# Designing a minibinder for an archaeal DUF3224 protein

The target is a DUF3224 domain-containing protein from a Nitrososphaerota archaeon. Its site is a surface of strands rich in methionine and isoleucine, bordered by loops that carry several lysines.

Target sequence: MSKKSSGAAARHSLIIRSKVMSSRILDISSDSLTMEMNENGTIAGKYTGTQLATVVGTIDQYGSSSWQGKFMHMTNKGDMVVAIGHGTSKPSSKKGIAIIGGEGVMWTRSQTLSNLNGAKWKCEGESNMIKGSSLIYVDF

Starting binder, 72 residues with two helices: KKKKKLKLKSAREVLMDAIDILLDELANQNEDDEDAVPEEAIGAYLFYLTQKTAARNKKEVDEAAAEAALLN

Structure prediction before any mutation:
């Protein structure tokens, strides 16, 4: 009948590996710093393909960081999924490694992926801020 | 062992401190090193350093305030 995806993806809905392609400072105030990061990625799991992302992060004077992101997924089968989300970013004990968590909503007009239209998602993972890369696990 | 009056740094001051750290690291890295910061990642690393620097400043301010409260 049907086949499952790869074993790594069986524990999570998607695994996304991404790379920062560019960044810029959007705002510097007395209270916070805001930066935009534009990222490209690859997707494995319940669907495969590529991701384009724009992520805006804000750091306050206390060292707290949040992010808001907009994502476009182009699947290898010709579908498109769009998403928005938000979350946190915290440094870890490893130099340059940030721990990422977040949540959001996704939409698609794909008939094959119609169960994802309006679906909520959660994510967790790590970003290597020295290399500008990340490994993110998504569940829906 | 002097009593110190520390104020929380502005985001600009924290950013400038983080830039100093970044420049020192870039000056000391070997571009052939696998751990070198690539050009496209400099912004991401600056973000990371700024967050760590802000957290360190906050911790120092909190510790100074706690110490002052114990002395009086």
């Amino acid at each position: 009948m049907s086949k499952k995806s790869s074993g790594a993806a069986a524990r999570h809905s998607l695994i996304i590996r991404s790379k920062v392609m560019s960044s810029r400072i959007l705002d510097i105030s007395s209270d916070s710093l805001t930066m935009e990061m534009n990222e490209n990625g690859t997707i494995a799991g319940k669907y495969t393909g590529t991701q384009l992302a724009t992520v805006v992060g804000t750091i306050d004077q206390y060292g707290s960081s949040s992010w808001q992101g907009k994502f476009m997924h182009m699947t290898n089968k010709g579908d498109m999924v769009v998403a928005i989300g938000h979350g946190t970013s915290k440094p870890s004990s490893k130099k340059g490694i940030a721990i990422i968590g977040g949540e959001g909503v996704m939409w698609t007009r794909s008939q094959t992926l119609s169960n994802l239209n309006g679906a909520k998602w959660k994510c967790e993972g790590e970003s290597n801020m020295i290399k500008g890369s990340s490994l993110i696990y998504v569940d829906f | 062992k002097k009593k110190k009056k520390l104020k929380l740094k502005s985001a600009r001051e924290v950013l400038m401190d983080a830039i100093d750290i970044l420049l020192d690291e870039l000056a000391n890295q070997n571009e052939d090193d696998e751990d070198a910061v690539p050009e496209e990642a400099i912004g991401a690393y600056l973000f990371y350093l700024t967050q760590k620097t802000a957290a360190r400043n906050k911790k120092e301010v909190d510790e100074a305030a706690a110490e002052a409260a114990l002395l009086n």

Every structure and binding effect described here is computed, not measured. Each step mutates the template, meaning the best binder so far.

## Serine in place of Ala36, glutamate in place of Gln51, methionine in place of Ala54

Would this variant lose grip on the target? Yes, its predicted grip loosens, so the template stays. Ser36 and Met54 add contacts, but Glu51 trades glutamine's hydrogen bonds to the backbone of target Gly63 and Ser89 for one to Ser65. Glutamate cannot donate such bonds, a possible cause, though no mutation is tested alone.

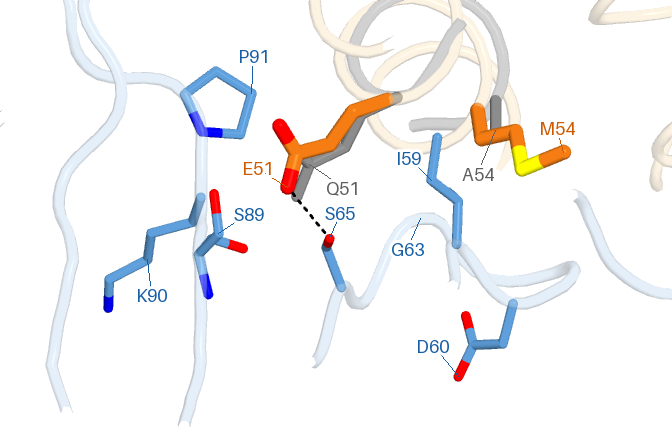
Glutamate at 51 and methionine at 54 (orange, old side chains gray), with target residues including Ile59, Gly63, Ser65 and Ser89 (blue). Throughout, dashed lines are the polar contacts of just the one model drawn; a bond that most other predictions lack is treated as absent in the text.

## Valine in place of Leu23

Does valine weaken the interaction? No, the modelled interaction tightens, and Val23 enters the template. Neither side chain at this first-helix position keeps contact with the target, and binder Lys9 loses a hydrogen bond, so the contacts do not explain the gain.

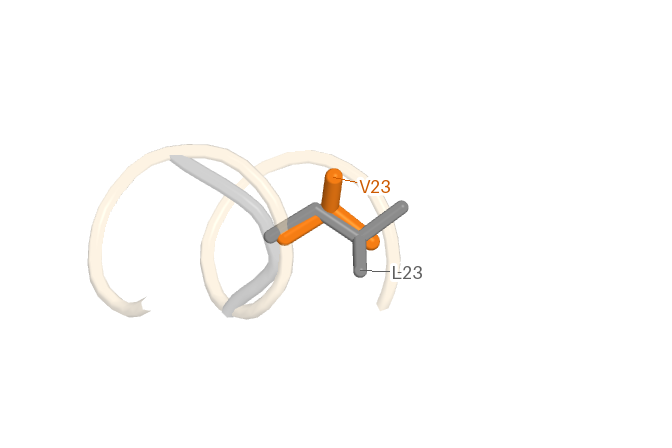
Valine at 23, with no target residue nearby.

## Aspartate in place of Glu34

Is binding preserved with aspartate? No, predicted binding is reduced, and Glu34 stays. Both loop residues hydrogen-bond through their backbone to target Lys131, leaving the cost of the shorter side chain unexplained.

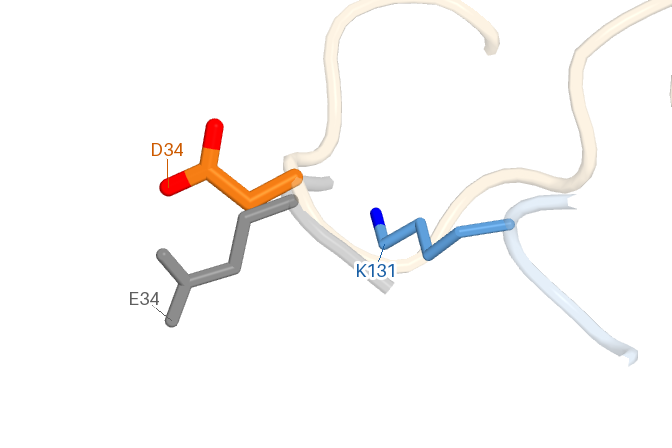
Aspartate at 34 beside target Lys131.

## Glutamine in place of Arg12

Is binding gained or reduced with glutamine? Neither; it is predicted to be about the same, and the template stands. Gln12 keeps the first helix's contact with target Ile28, reaches Ser29 and hydrogen-bonds to the Ser30 backbone. Extra contacts need not mean a better design.

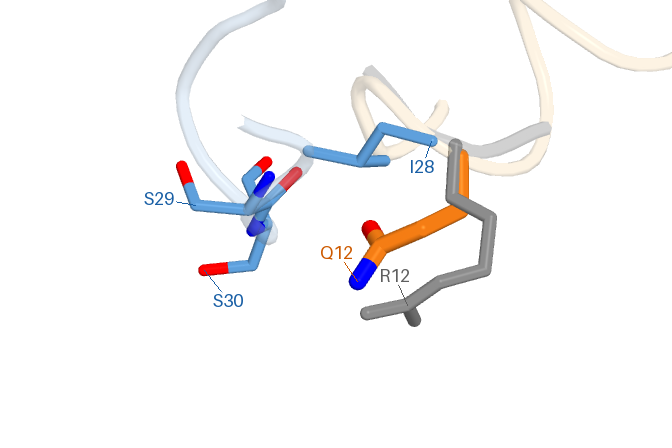
Glutamine at 12 with target Ile28, Ser29 and Ser30.

## Isoleucine in place of Phe47

Would the isoleucine variant lose grip? Yes, its computed grip loosens greatly, so Phe47 stays. From the second helix, the ring lies against target Met35, Met37, Gly57, Ile59, Ser65 and Met129. Isoleucine misses Gly57 and Ser65, and binder contacts with target Lys131 also fall away. A smaller, branched side chain probably underfills this patch.

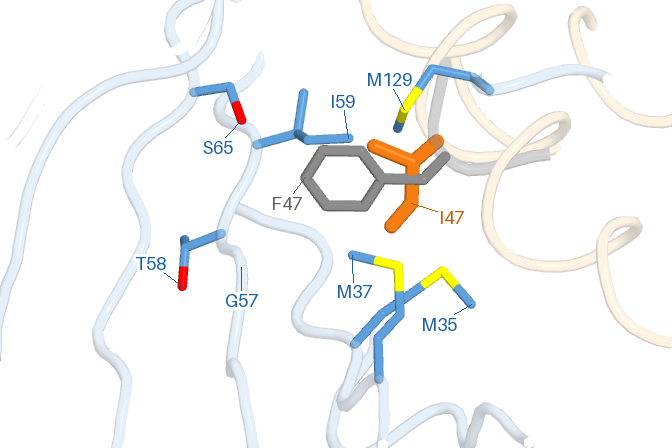
Isoleucine at 47 with target Met35, Met37, Gly57, Ile59, Ser65 and Met129.

## Glycine in place of Asp35

Does glycine weaken the interaction? Yes, the prediction is weaker, and Asp35 remains. Either residue only grazes target Ile130, but binder Pro38 now loses contact with target Lys131. Glycine may make this loop too flexible.

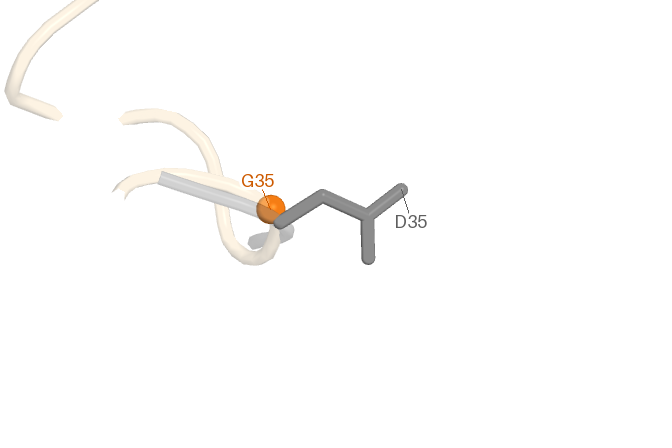
Glycine at 35, with no target residue close enough to show.

## Valine in place of Leu8

Is binding preserved with valine? Yes, it is essentially preserved in the model, and the template keeps Leu8. Both rest against target Gln61 and Tyr62, suggesting that a smaller hydrophobic side chain suffices in this loop.

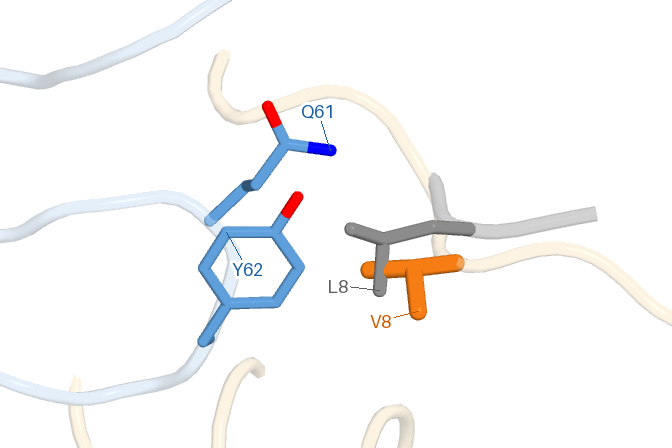
Valine at 8 beside target Gln61 and Tyr62.

## Tyrosine in place of Ala44

Is binding gained or reduced with tyrosine? Predicted binding is reduced, and the mutation is dropped. Alanine, in the second helix, touches target Met37 and Met129. Tyrosine adds target Val20, Ser127 and Gly132, plus hydrogen bonds to Glu39 and Ser134. However, binder Pro38 leaves target Lys131, so the bulky ring may disturb the neighbouring fit.

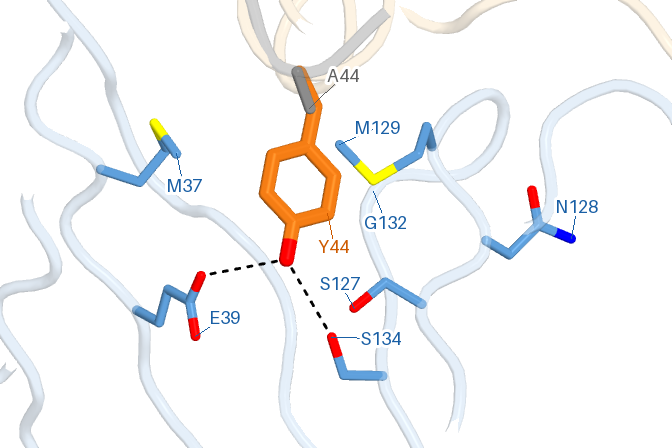
Tyrosine at 44 with target Met37, Glu39, Met129 and Ser134.

## Serine in place of Ala11, tryptophan in place of Glu25, phenylalanine in place of Asp35

Would this variant lose grip? Yes, its expected grip loosens sharply, and the template is kept. In the template, Ala11 shares a backbone hydrogen bond with target Ser30, Glu25 forms a salt bridge with target Lys95, and Asp35 skims target Ile130. The variant cannot be placed reliably, so contacts cannot show which mutation is responsible.

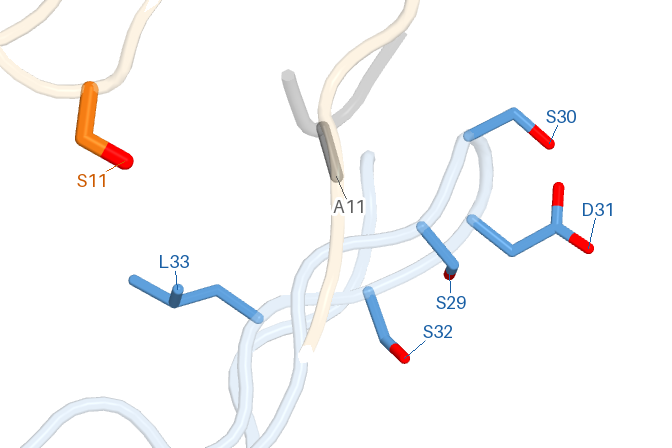
Serine at 11, overlaid on the template's pose, with target Ser29 through Leu33.

## Leucine in place of Ser10, aspartate in place of Glu25, phenylalanine in place of Gly43

Do these mutations weaken the interaction? Yes, the predicted loss is large, and none is kept. Template Ser10 touches target Ser30, Glu25 pairs with target Lys95, and Gly43 brushes target Ser23, Met35 and Met37. A ring may not fit where glycine sits, but the variant's position is uncertain and the three effects cannot be separated.

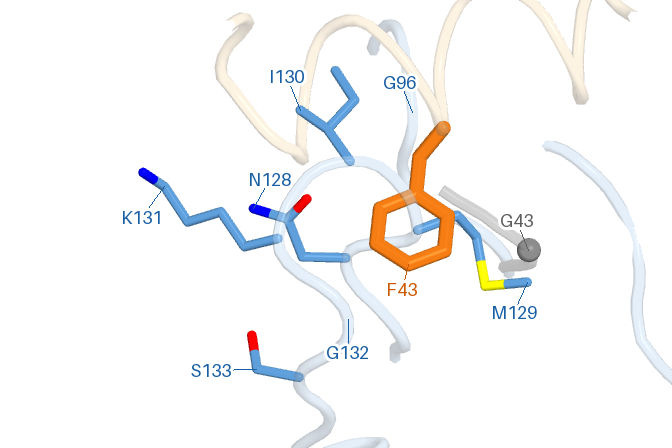
Phenylalanine at 43, overlaid on the template's pose, with target Gly96 and Asn128 through Ser133.

## Threonine in place of Ser10, glutamine in place of Arg12, proline in place of Ala44

Is binding preserved in this variant? It is predicted to improve, and all three mutations join the template. Thr10 and Gln12 keep the existing contacts with target Ser30 and Ile28. Pro44 retains target Met37 and Met129 and adds Val20 and Gly132. Its compact ring may fit where tyrosine is too large, though this step does not isolate proline's contribution.

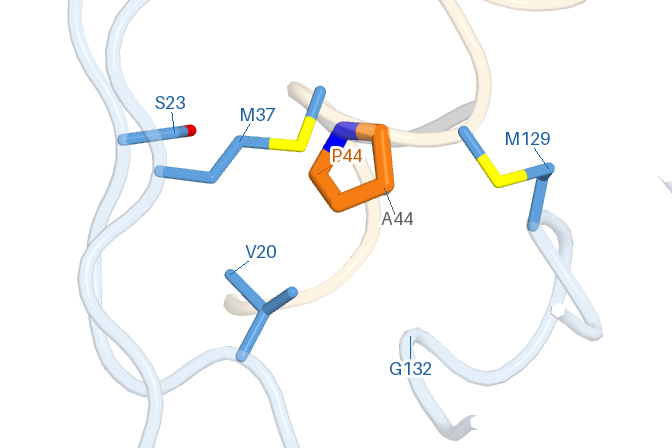
Proline at 44 with target Val20, Met37, Met129 and Gly132.

## Arginine in place of Ala68

Is binding gained or reduced with arginine? Neither; computed binding hardly moves, and Ala68 stays. At this far end of the second helix, neither residue makes lasting contact with the target.

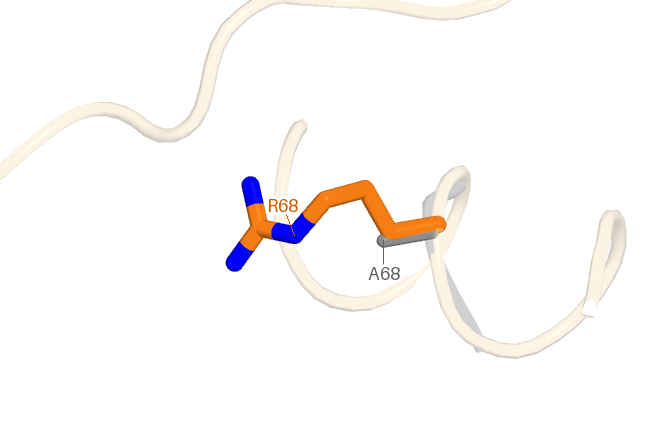
Arginine at 68, with no target residue nearby.

## Methionine in place of Ala11

Would the methionine variant lose grip? No, its predicted grip tightens, and Met11 joins the template. It keeps alanine's backbone hydrogen bond to target Ser30 and contact with Ser32, while also lying against Ser30, Asp31, Ile59, Asp60 and Gln61. The long, flexible side chain probably helps by bridging two stretches of the target.

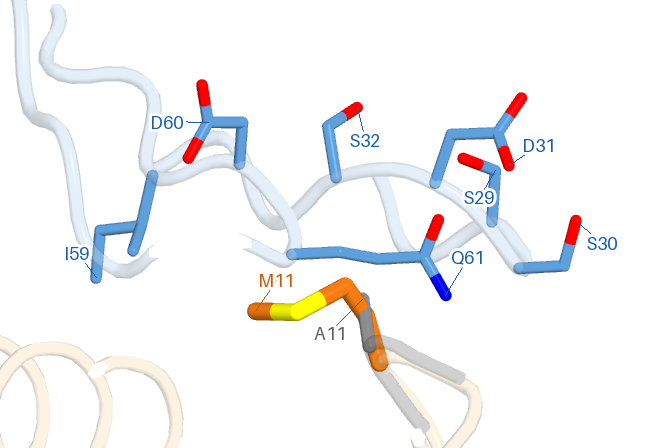
Methionine at 11 with target Ser29 through Ser32 and Ile59 through Gln61.

## Lysine in place of Leu8, tryptophan in place of Glu40, glutamine in place of Phe47

Do these mutations weaken the interaction? Yes, the modelled interaction is far weaker, and all are discarded. Lys8 adds a hydrogen bond to target Tyr62. Trp40 swaps the salt bridge with target Lys19 for a hydrogen bond to the Lys131 backbone, and Gln47 loses target Gly57, Ser65 and Met129. Removing the ring at 47 plausibly contributes, as the isoleucine result suggests, but the blame may be shared.

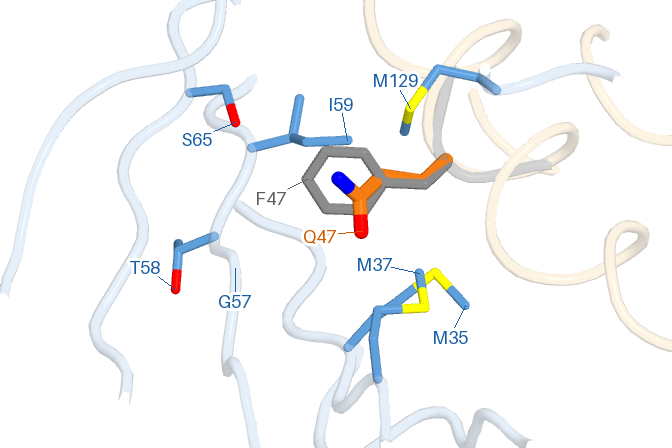
Glutamine at 47 with target Met35, Met37, Gly57, Ile59, Ser65 and Met129.

## Tyrosine in place of Asp35

Is binding preserved with tyrosine? Yes, predicted binding is essentially preserved, and Asp35 stays. Tyrosine settles against target Lys95 and Ile130, where aspartate has only glancing contact with the target. Binder Glu25 loses its salt bridge to that lysine, perhaps offsetting the gain.

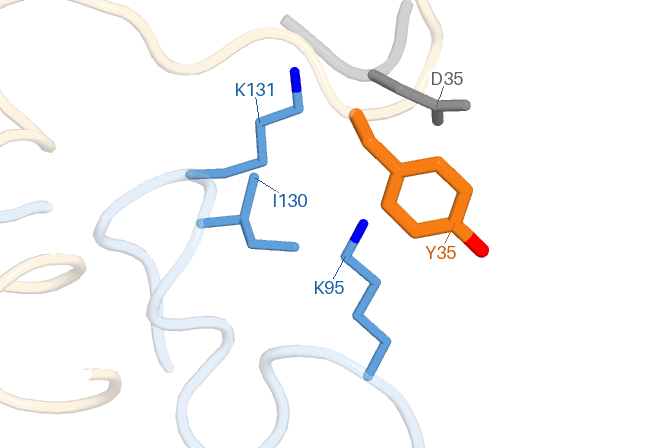
Tyrosine at 35 with target Lys95, Ile130 and Lys131.

## Arginine in place of Tyr48

Is binding gained or reduced with arginine? It is reduced in the prediction, so Tyr48 remains. Tyrosine lies against target Pro91, Gly96 and Met129 and hydrogen-bonds to the Gly96 backbone. Arginine keeps Met129 but exchanges the rest for target Ala98 and a hydrogen bond to Ser89. Its charge probably suits this largely nonpolar patch poorly.

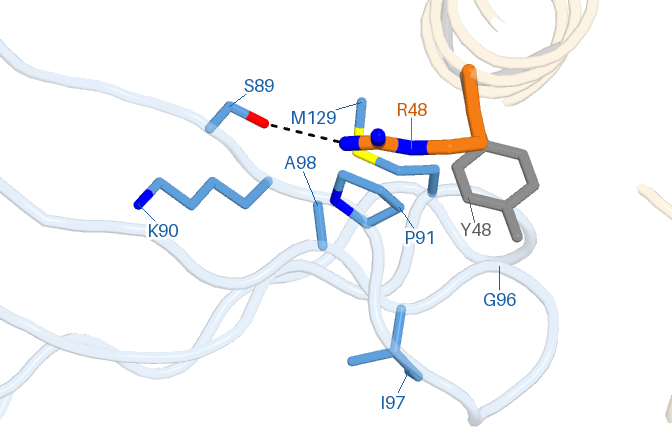
Arginine at 48 with target Ser89, Pro91, Gly96, Ala98 and Met129.

## Phenylalanine in place of Leu15

Would the phenylalanine variant lose grip? No, its expected grip stays about the same, and Leu15 is retained. The ring keeps target Ile28 and Leu33 and reaches Ile25, while binder Thr50 loses target Leu33. The extra bulk seems only to redistribute the packing.

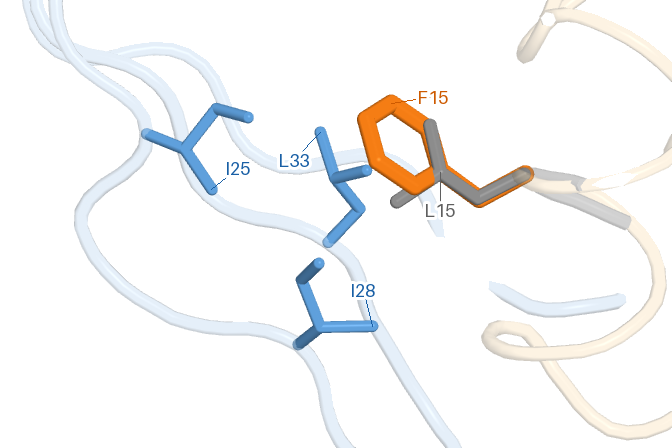
Phenylalanine at 15 with target Ile25, Ile28 and Leu33.

## Methionine in place of Tyr48

Does methionine weaken the interaction? No, the computed interaction is essentially unaffected, and the template stands. Methionine keeps target Pro91, Gly96 and Met129 and adds Ile97 and Ala98. The hydrogen bond to Gly96 disappears, as do polar links elsewhere to target Lys95 and Lys131. Taken with arginine, this suggests that nonpolar packing matters more here than tyrosine's hydroxyl.

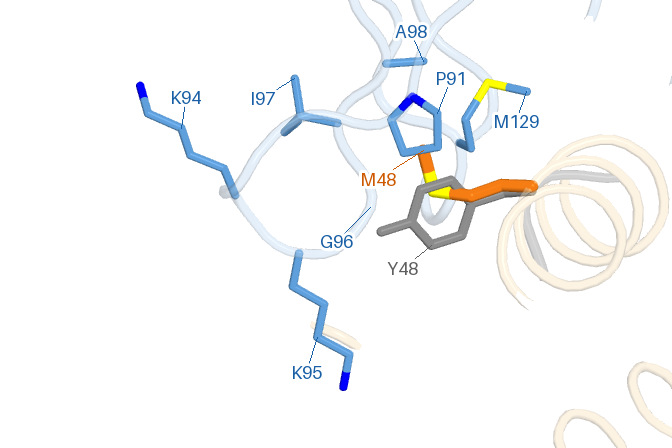
Methionine at 48 with target Pro91, Gly96, Ile97, Ala98 and Met129.

## The final design

The best design carries Thr10, Met11, Gln12, Val23 and Pro44. It is predicted to bind far better than the starting binder, with a confidently modelled interface.

Final sequence: KKKKKLKLKTMQEVLMDAIDILVDELANQNEDDEDAVPEEAIGPYLFYLTQKTAARNKKEVDEAAAEAALLN

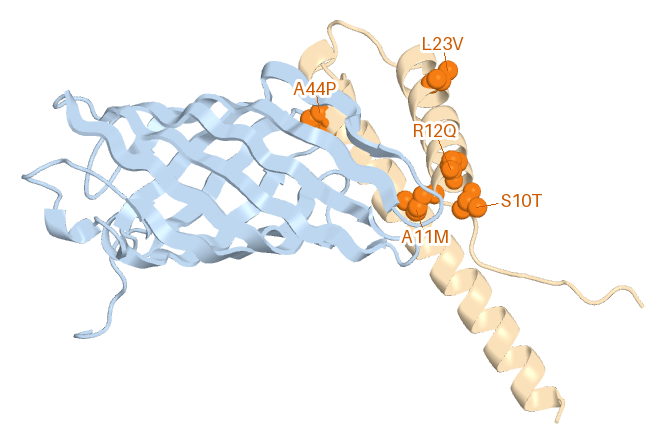
The final complex, with the target pale blue, the binder pale orange and the mutated side chains as orange spheres.

## What this target wants from a binder

The predictions favor a hydrophobic centre on the binder's second helix: phenylalanine at 47 against the target's methionines, tyrosine or methionine at 48, and a compact residue such as proline at 44. On the first helix, they favor methionine at 11 and accept leucine or phenylalanine at 15. Valine at 23 helps for reasons the contacts do not reveal.

Around this centre, the best design keeps Gln51 bonded to the target backbone, and Glu25 and Glu40 paired with target lysines, although none is tested alone. The predictions argue against isoleucine at 47, arginine at 48, a bulky tyrosine at 44, and aspartate at 34 or glycine at 35 in the connecting loop.